# Side-chain substitutions in a minibinder against an odorant-binding protein

The target is an odorant-binding protein from Endopterygota.

Target sequence: MNTSIIFFLLELFIFIKADDDCIKKEKLKCTGRPYFNVTLMAYYADYSSDISSDYLDMKDNKLSNLQDYIDGRANYVTAAMDIIPSLPYGSSICIPELNKHYRRQIKIQVRDYSVDLKGQGFKVVDICVRSEGDSYDKAVNRLVTIYI

Starting minibinder sequence: MSERDRDRSSSRGKGGKRPMSRQRAFLFFALQNGPEYLAAAEGASPEEIAEIEAEFEREFEAYVEEMEALWAEA

The two are predicted to dock like this:
């Protein structure tokens, strides 16, 4: 019996449920308008690329990754979203599931865009992480709520 | 630039990021669609599970083709 895809799905959604249960009481508050069932994913810079958008945000500023934020080397984490008129460059968003996981406020600013986000509106947020390896962490690949 | 580079780099040269890797596309597709496949697999026979997984794979490949077309037009 081959159940590798179903097994992967079970493990994926079991992890999300257990993470939520474990840290619910320590949830840091987010304020603003909530958007539910948003897909959180992660991306990372390619500093070896000749294409500037592979290592800079949509206005050619540096990408600030999650690990640098956690370590105090950055003041925010860069996120990419679809172009949304009500979310101009630099808009802050708050993700309670991330705050619970890291037990602190994760300051996230929407400063980037990618063509794979076109047409997704508020359904997808991609946050900058340090490396490809970090981009597969289950904490940054899950359904979340965003507050704007 | 080569003819191939010109055709493909137009999406990458227009301020977009590099295309989503196949592994990230799989994870995104699984997050978006997984609960429906898990529901279908509940109590399913081994033959039904094989059909469910084949359908998942077919729909995932269709998603990948859709994303590749999007990047080609950007």
């Amino acid at each position: 019996m081959n159940t590798s895809i179903i097994f992967f799905l079970l493990e994926l959604f079991i992890f999300i449920k257990a993470d939520d249960d474990c840290i619910k009481k320590e949830k840091l508050k987010c304020t603003g308008r909530p958007y539910f069932n948003v897909t959180l994913m992660a991306y990372y810079a390619d500093y070896s690329s000749d294409i500037s958008s592979d290592y800079l945000d949509m206005k050619d500023n540096k990408l600030s990754n999650l690990q640098d934020y956690i370590d105090g080397r950055a003041n925010y984490v860069t996120a990419a979203m679809d172009i949304i008129p009500s979310l101009p460059y630099g808009s802050s968003i708050c993700i309670p599931e991330l705050n619970k996981h890291y037990r602190r406020q994760i300051k996230i600013q929407v400063r980037d865009y990618s063509v794979d986000l076109k047409g997704q509106g508020f359904k997808v947020v991609d946050i900058c992480v340090r490396s490809e390896g970090d981009s597969y962490d289950k904490a940054v690949n899950r359904l979340v709520t965003i507050y704007i | 630039m080569s003819e191939r580079d010109r055709d493909r780099s137009s999406s990458r040269g227009k301020g977009g990021k590099r295309p989503m890797s196949r592994q990230r596309a799989f994870l995104f597709f699984a997050l978006q669609n997984g609960p429906e496949y898990l529901a279908a697999a509940e109590g399913a026979s081994p033959e039904e599970i094989a059909e469910i997984e084949a359908e998942f794979e077919r729909e995932f490949e269709a998603y990948v083709e859709e994303m590749e077309a999007l990047w080609a037009e950007a």

All structures here are computed, and the effects on binding are predictions that have not been tested experimentally.

## The binder's loop and the end of helix 2

The first mutant is K17L. Binder Lys17, in a loop, forms a salt bridge with target Asp112, hydrogen-bonds to the backbone of Ser53 and Leu56, and lies against Ser53 and Ser114. In the prediction, K17L appears detrimental to binding, and the starting design remains the running best. The mutant cannot be placed reliably on the target, perhaps because leucine offers neither charge nor side-chain hydrogen bonds.

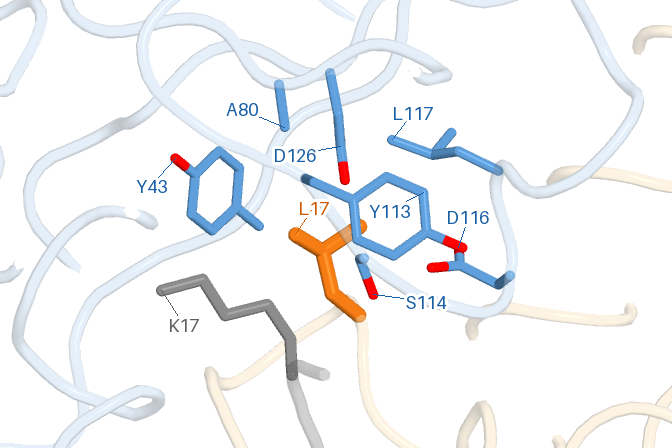
K17L laid onto the earlier design's pose near target Tyr43, Ser114 and Asp126, with the old side chain gray, the new one orange and target residues blue. Here and below, any dashes link polar atoms that lie close in one sampled model; the text follows the consensus of the predictions, so the two can differ.

W71Y changes a helix 2 tryptophan that rests on target Val115 and Asp116. With W71Y, the predicted affinity for the target rises, and this mutant becomes the running best. Tyr71 keeps the packing and adds hydrogen bonds to Asp116, including its backbone. A ring tipped with a hydroxyl probably suits this site, where a nonpolar residue adjoins an acidic one.

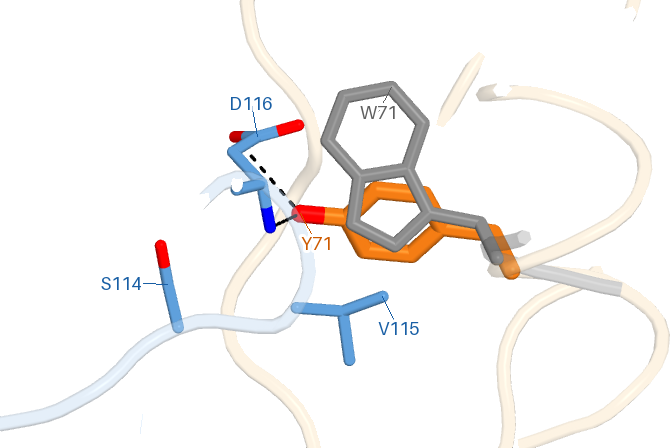
W71Y beside target Ser114, Val115 and Asp116.

K17L is now tried in the Tyr71 background, where Lys17 retains its polar contacts and also touches target Tyr43. When K17L is applied, modeled contact with the target should weaken sharply, so Lys17 stays. Again no dependable pose emerges, suggesting that the bonds made by Tyr71 cannot compensate for the missing lysine.

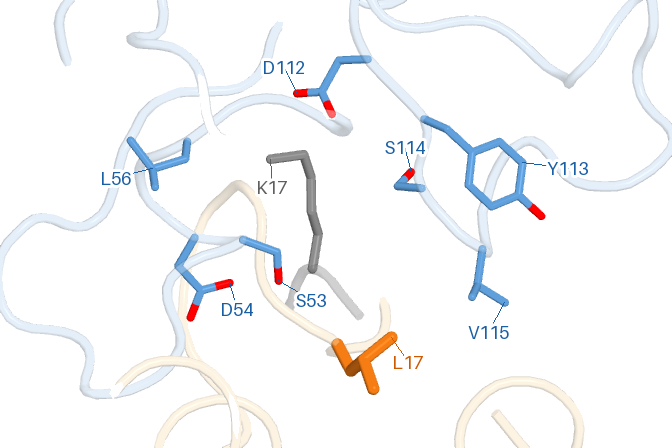
K17L laid onto the earlier design's pose near target Ser53, Leu56 and Asp112.

K17R puts a different positive group in place of the lysine that pairs with target Asp112. K17R appears highly detrimental to predicted binding and is not kept. Arg17 touches target Tyr43 and Ser114 but loses the salt bridge and hydrogen bonds, while binder Met20 and Tyr71 each give up a hydrogen bond to target Asp116. Charge alone seems insufficient: the site may need lysine's compact amino group.

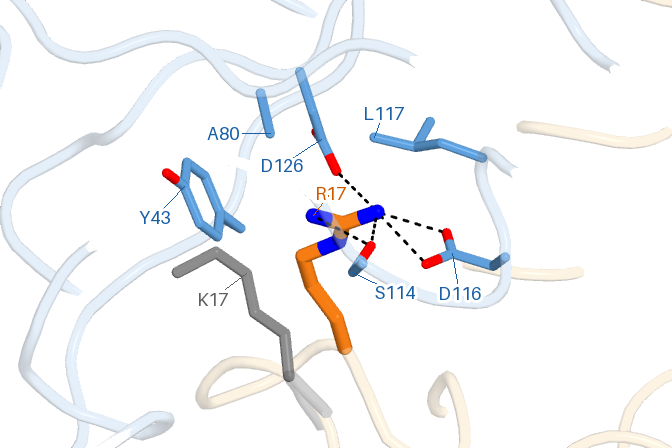
K17R near target Tyr43, Ser114 and Asp126, with the old binder laid onto the new pose.

## The helices and their target surfaces

Q23L/E53L replaces two polar binder residues. Gln23, in helix 1, lies against target Tyr136; Glu53, in helix 2, hydrogen-bonds to target Ser4 and the backbone of Ile5 and Ile6. With Q23L/E53L, the computed affinity falls, and the pair is dropped. Both leucines preserve the packing, but the hydrogen bonds at position 53 vanish. Leaving backbone groups at the start of a target helix without a partner could explain the loss, although neither substitution is tested alone.

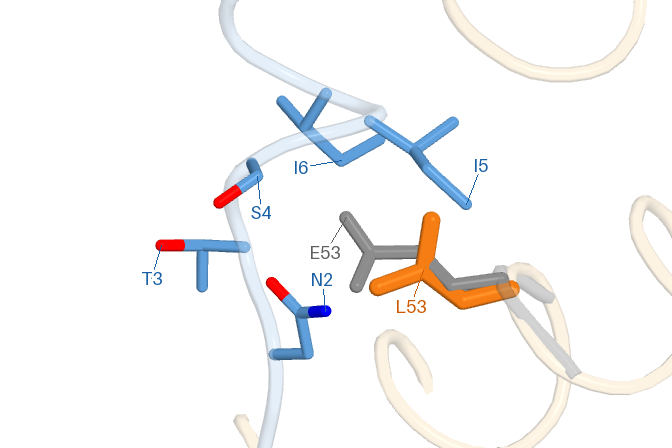
E53L beside target Ser4, Ile5 and Ile6.

Q23K/L27I alters helix 1, where Gln23 meets target Tyr136 and Leu27 meets target Leu12 and Asn141. When Q23K/L27I is applied, predicted contact with the target should strengthen, making this the running best. Lys23 stays on Tyr136, while Ile27 keeps Asn141 and trades Leu12 for Met41 and Tyr136. Isoleucine's branching may fit this surface better, but the gain cannot be assigned to either substitution.

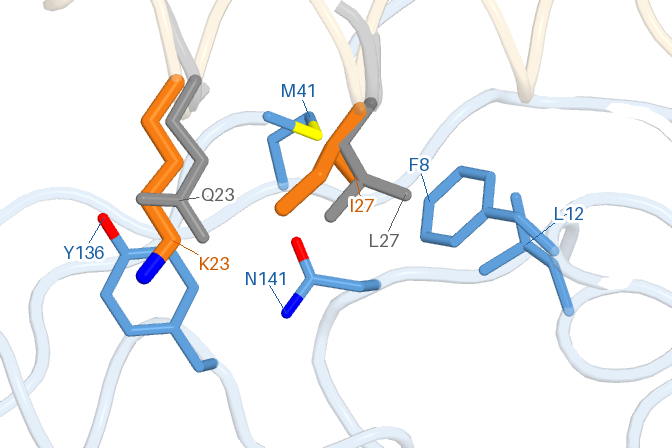
L27I and Q23K among target Leu12, Met41, Tyr136 and Asn141.

G34K adds a long, charged side chain to helix 1 where glycine only grazes target Leu9 and Phe13. G34K appears detrimental to modeled binding, and Gly34 is retained. Lys34 finds no lasting partner, binder Pro35 loses target Phe13, and binder Ile27 loses target Met41. The lysine may be too bulky or too polar for this hydrophobic face.

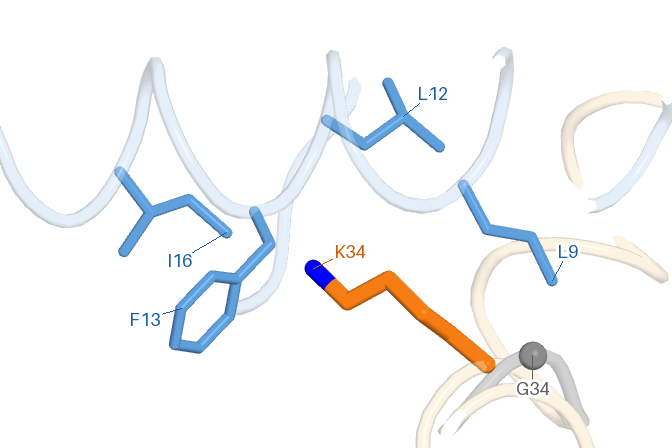
G34K near target Leu9, Leu12, Phe13 and Ile16.

F28R replaces a helix 1 phenylalanine that sits on the target's strands at Thr39, Met41 and Val124. With F28R, the predicted affinity rises substantially, and the mutant becomes the running best. Arg28 still lies along Met41 and Val124 but also forms salt bridges with target Asp116 and Asp126. Nearby, binder Gln32 gains a hydrogen bond to target Gln120. Arginine likely succeeds because its aliphatic stem covers the nonpolar patch while its tip reaches carboxylates that phenylalanine cannot satisfy.

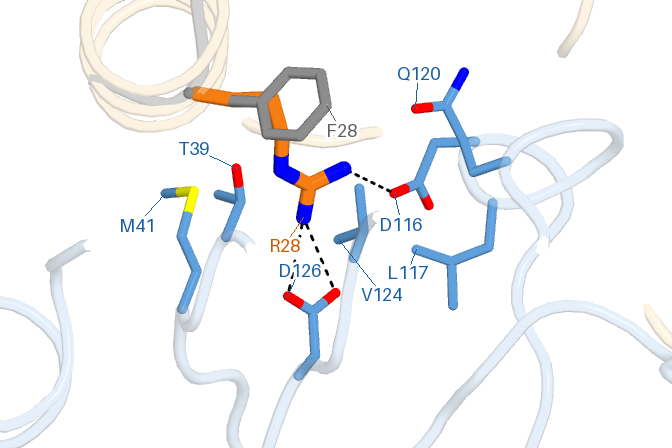
F28R among target Met41, Asp116, Val124 and Asp126.

F26W/I27L enlarges binder Phe26, which touches target Phe8, and restores leucine in place of Ile27, which touches target Met41, Tyr136 and Asn141. When F26W/I27L is applied, modeled contact should persist essentially unchanged, so the running best stands. Trp26 reaches target Ile5 as well as Phe8, whereas Leu27 keeps only Tyr136. The two effects may cancel, or both may be small.

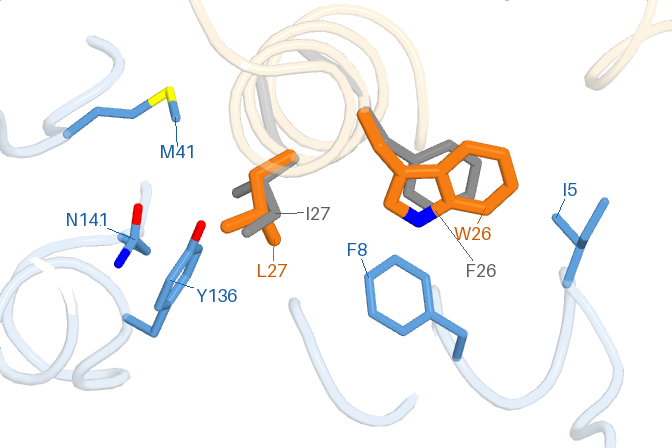
F26W and I27L near target Ile5, Phe8, Met41, Tyr136 and Asn141.

## Around the target's aspartates

R18Y replaces a loop arginine that lies against target Asp46 and Asp54 and hydrogen-bonds to the backbone of Tyr44; its own backbone bonds to Asp54. R18Y appears strongly detrimental to predicted binding and is discarded. Tyr18 touches only target Ser114. Binder Arg12 also loses target Ile51 and Asp54, and binder Gly16 loses its bond to target Ser53. A neutral ring seems unable to hold the loop on this acidic surface.

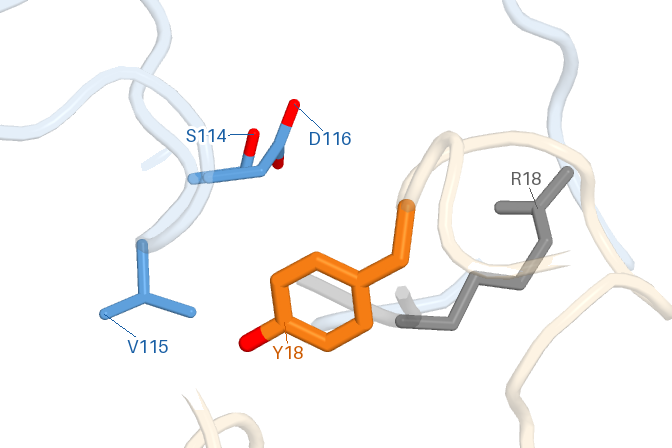
R18Y near target Ser114, Val115 and Asp116, with the old binder laid onto the new pose.

K23R/R28M changes binder Lys23, on target Tyr136, together with Arg28, which bridges target Asp116 and Asp126. With K23R/R28M, the computed affinity falls steeply, and neither substitution is carried forward. Arg23 stays on Tyr136 and Met28 on Met41 and Val124, but the salt bridges from position 28 are gone, even though binder Arg24 picks up Asp116. Their loss is the likely cause, in keeping with F28R, but a contribution from K23R cannot be excluded.

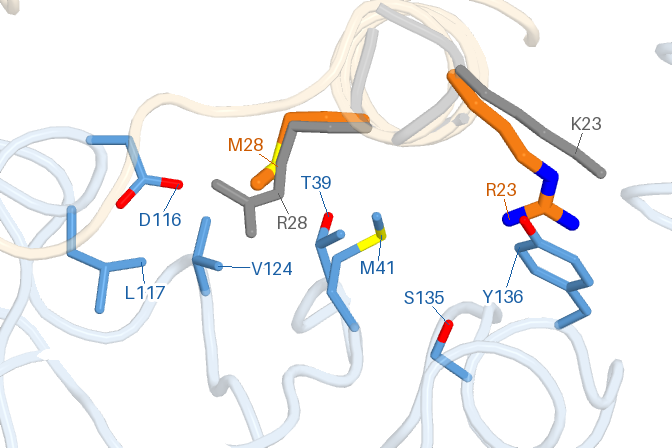
R28M and K23R near target Met41, Asp116, Val124 and Tyr136.

R18K exchanges the arginine between target Asp46 and Asp54 for another basic residue. When R18K is applied, predicted contact should remain much the same, and Arg18 stays. Lys18 gives up the bond to target Tyr44 but forms a salt bridge with Asp46 and preserves the Asp54 contacts. Together with R18Y, this suggests that a flexible, positive side chain matters more here than its exact shape.

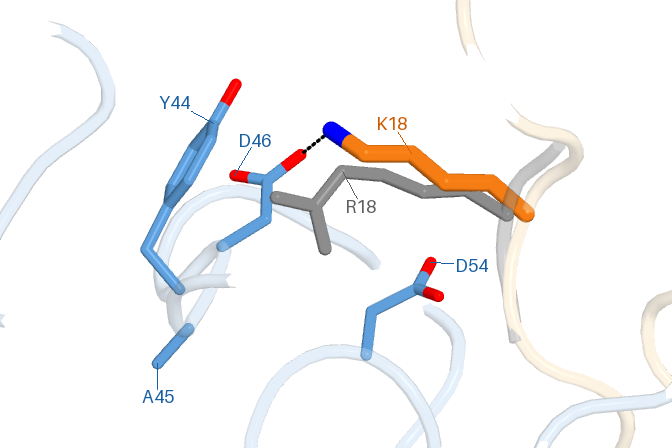
R18K beside target Tyr44, Asp46 and Asp54.

## The target's N-terminal helix and adjoining strands

E53Q removes the charge from binder Glu53, which hydrogen-bonds to target Ser4 and the backbone of Ile5 and Ile6. E53Q appears inconsequential for modeled binding and is not adopted. Gln53 bonds to the backbone of target Asn2 and Ile6 and lies against Thr3, Ile5 and Ile6. The charge thus seems dispensable, at least when the side chain can still form hydrogen bonds.

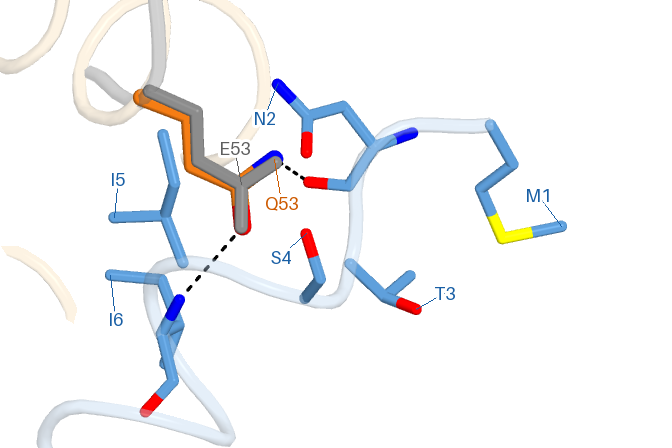
E53Q beside target Asn2, Thr3, Ile5 and Ile6.

L31A shortens a helix 1 leucine nestled among target Leu12, Phe13, Thr39, Met41, Asn141 and Arg142. With L31A, the predicted affinity falls markedly, so Leu31 is kept. Ala31 only brushes the surrounding residues, and binder Arg24 and Ile27 both lose target Met41. The methyl group probably leaves a gap between the target's helix and strands, loosening the neighboring packing.

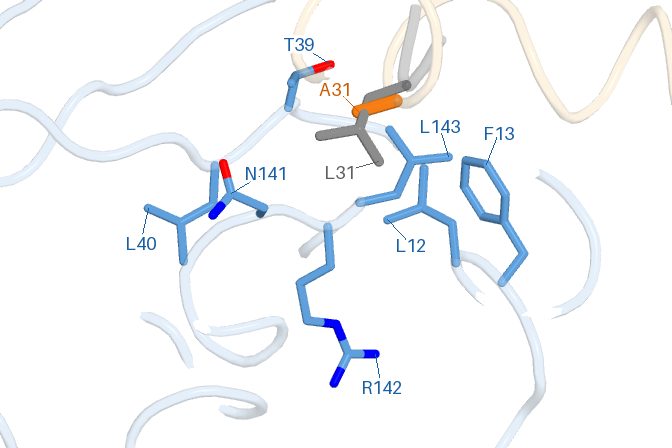
L31A among target Leu12, Phe13, Thr39 and Leu143.

R18Y/L31S replaces both the loop arginine beside target Asp46 and Asp54 and the leucine lodged between the target's helix and strands. When R18Y/L31S is applied, modeled contact should weaken greatly, and the running best is unchanged. No reliable pose is obtained. R18Y is already damaging alone, so the cost of serine is unknown, although L31A suggests that a small side chain would fit poorly.

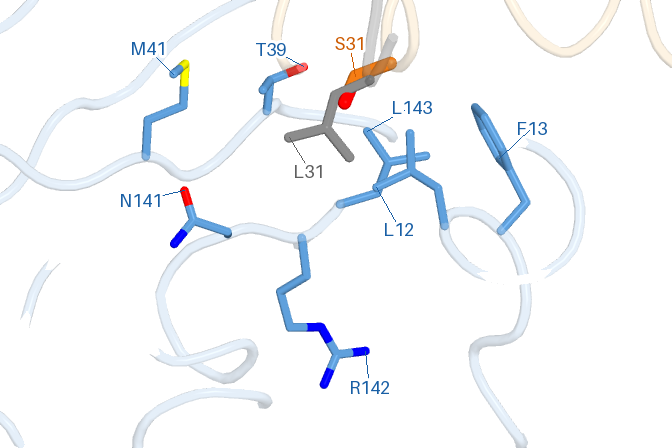
L31S among target Leu12, Phe13, Thr39, Met41 and Asn141.

F26M swaps the binder ring that rests on target Phe8 for a flexible hydrophobic chain. F26M appears to matter little for predicted binding, and Phe26 remains. Met26 still meets Phe8, which binder Ala30 now touches too. Nonpolar contact seems sufficient here, without any need for an aromatic ring.

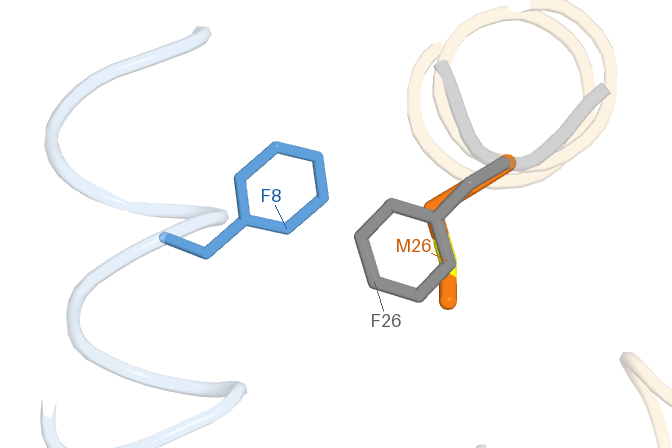
F26M beside target Phe8.

## The resulting interface

The best design overall carries Q23K/L27I/F28R/W71Y. It is predicted to bind far better than the starting design, and its interface is modeled with confidence.

Final sequence: MSERDRDRSSSRGKGGKRPMSRKRAFIRFALQNGPEYLAAAEGASPEEIAEIEAEFEREFEAYVEEMEALYAEA

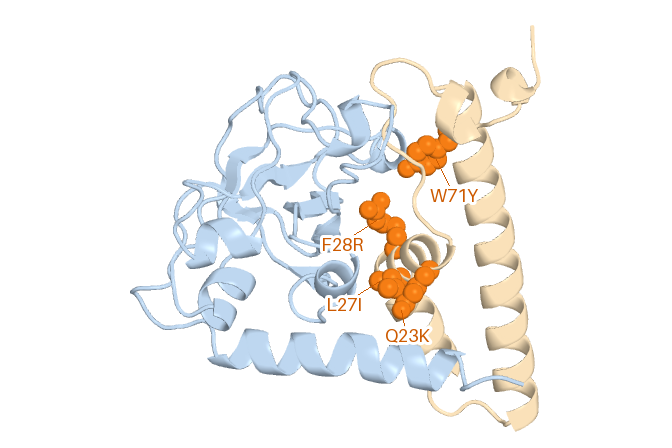
The final complex, with the target pale blue, the binder pale orange and side chains that differ from the start shown as orange spheres.

The predictions favor a binder that combines hydrophobic packing with well-placed positive charges. Binder position 28 is best served by arginine, which spans target Met41 and Val124 to reach Asp116 and Asp126. Position 31 calls for a hydrophobic side chain of leucine's bulk between the target's helix and strands. In the loop, position 17 favors lysine specifically, for target Asp112 and the nearby backbone, whereas position 18 accepts arginine or lysine beside target Asp46 and Asp54.

Elsewhere on the binder, tyrosine at 71 is preferred to tryptophan, probably for its bonding to target Asp116. Lys23 and Ile27 are favored as a pair near target Tyr136. Position 53 accepts glutamate or glutamine against the start of the target's helix, and position 26 tolerates varied hydrophobic residues on target Phe8.

The models argue against leucine or arginine at binder position 17, tyrosine at 18, alanine at 31 and lysine in place of Gly34. They also disfavor a purely nonpolar side chain at 28 and, less certainly, at 53, since both positions have polar target groups within reach.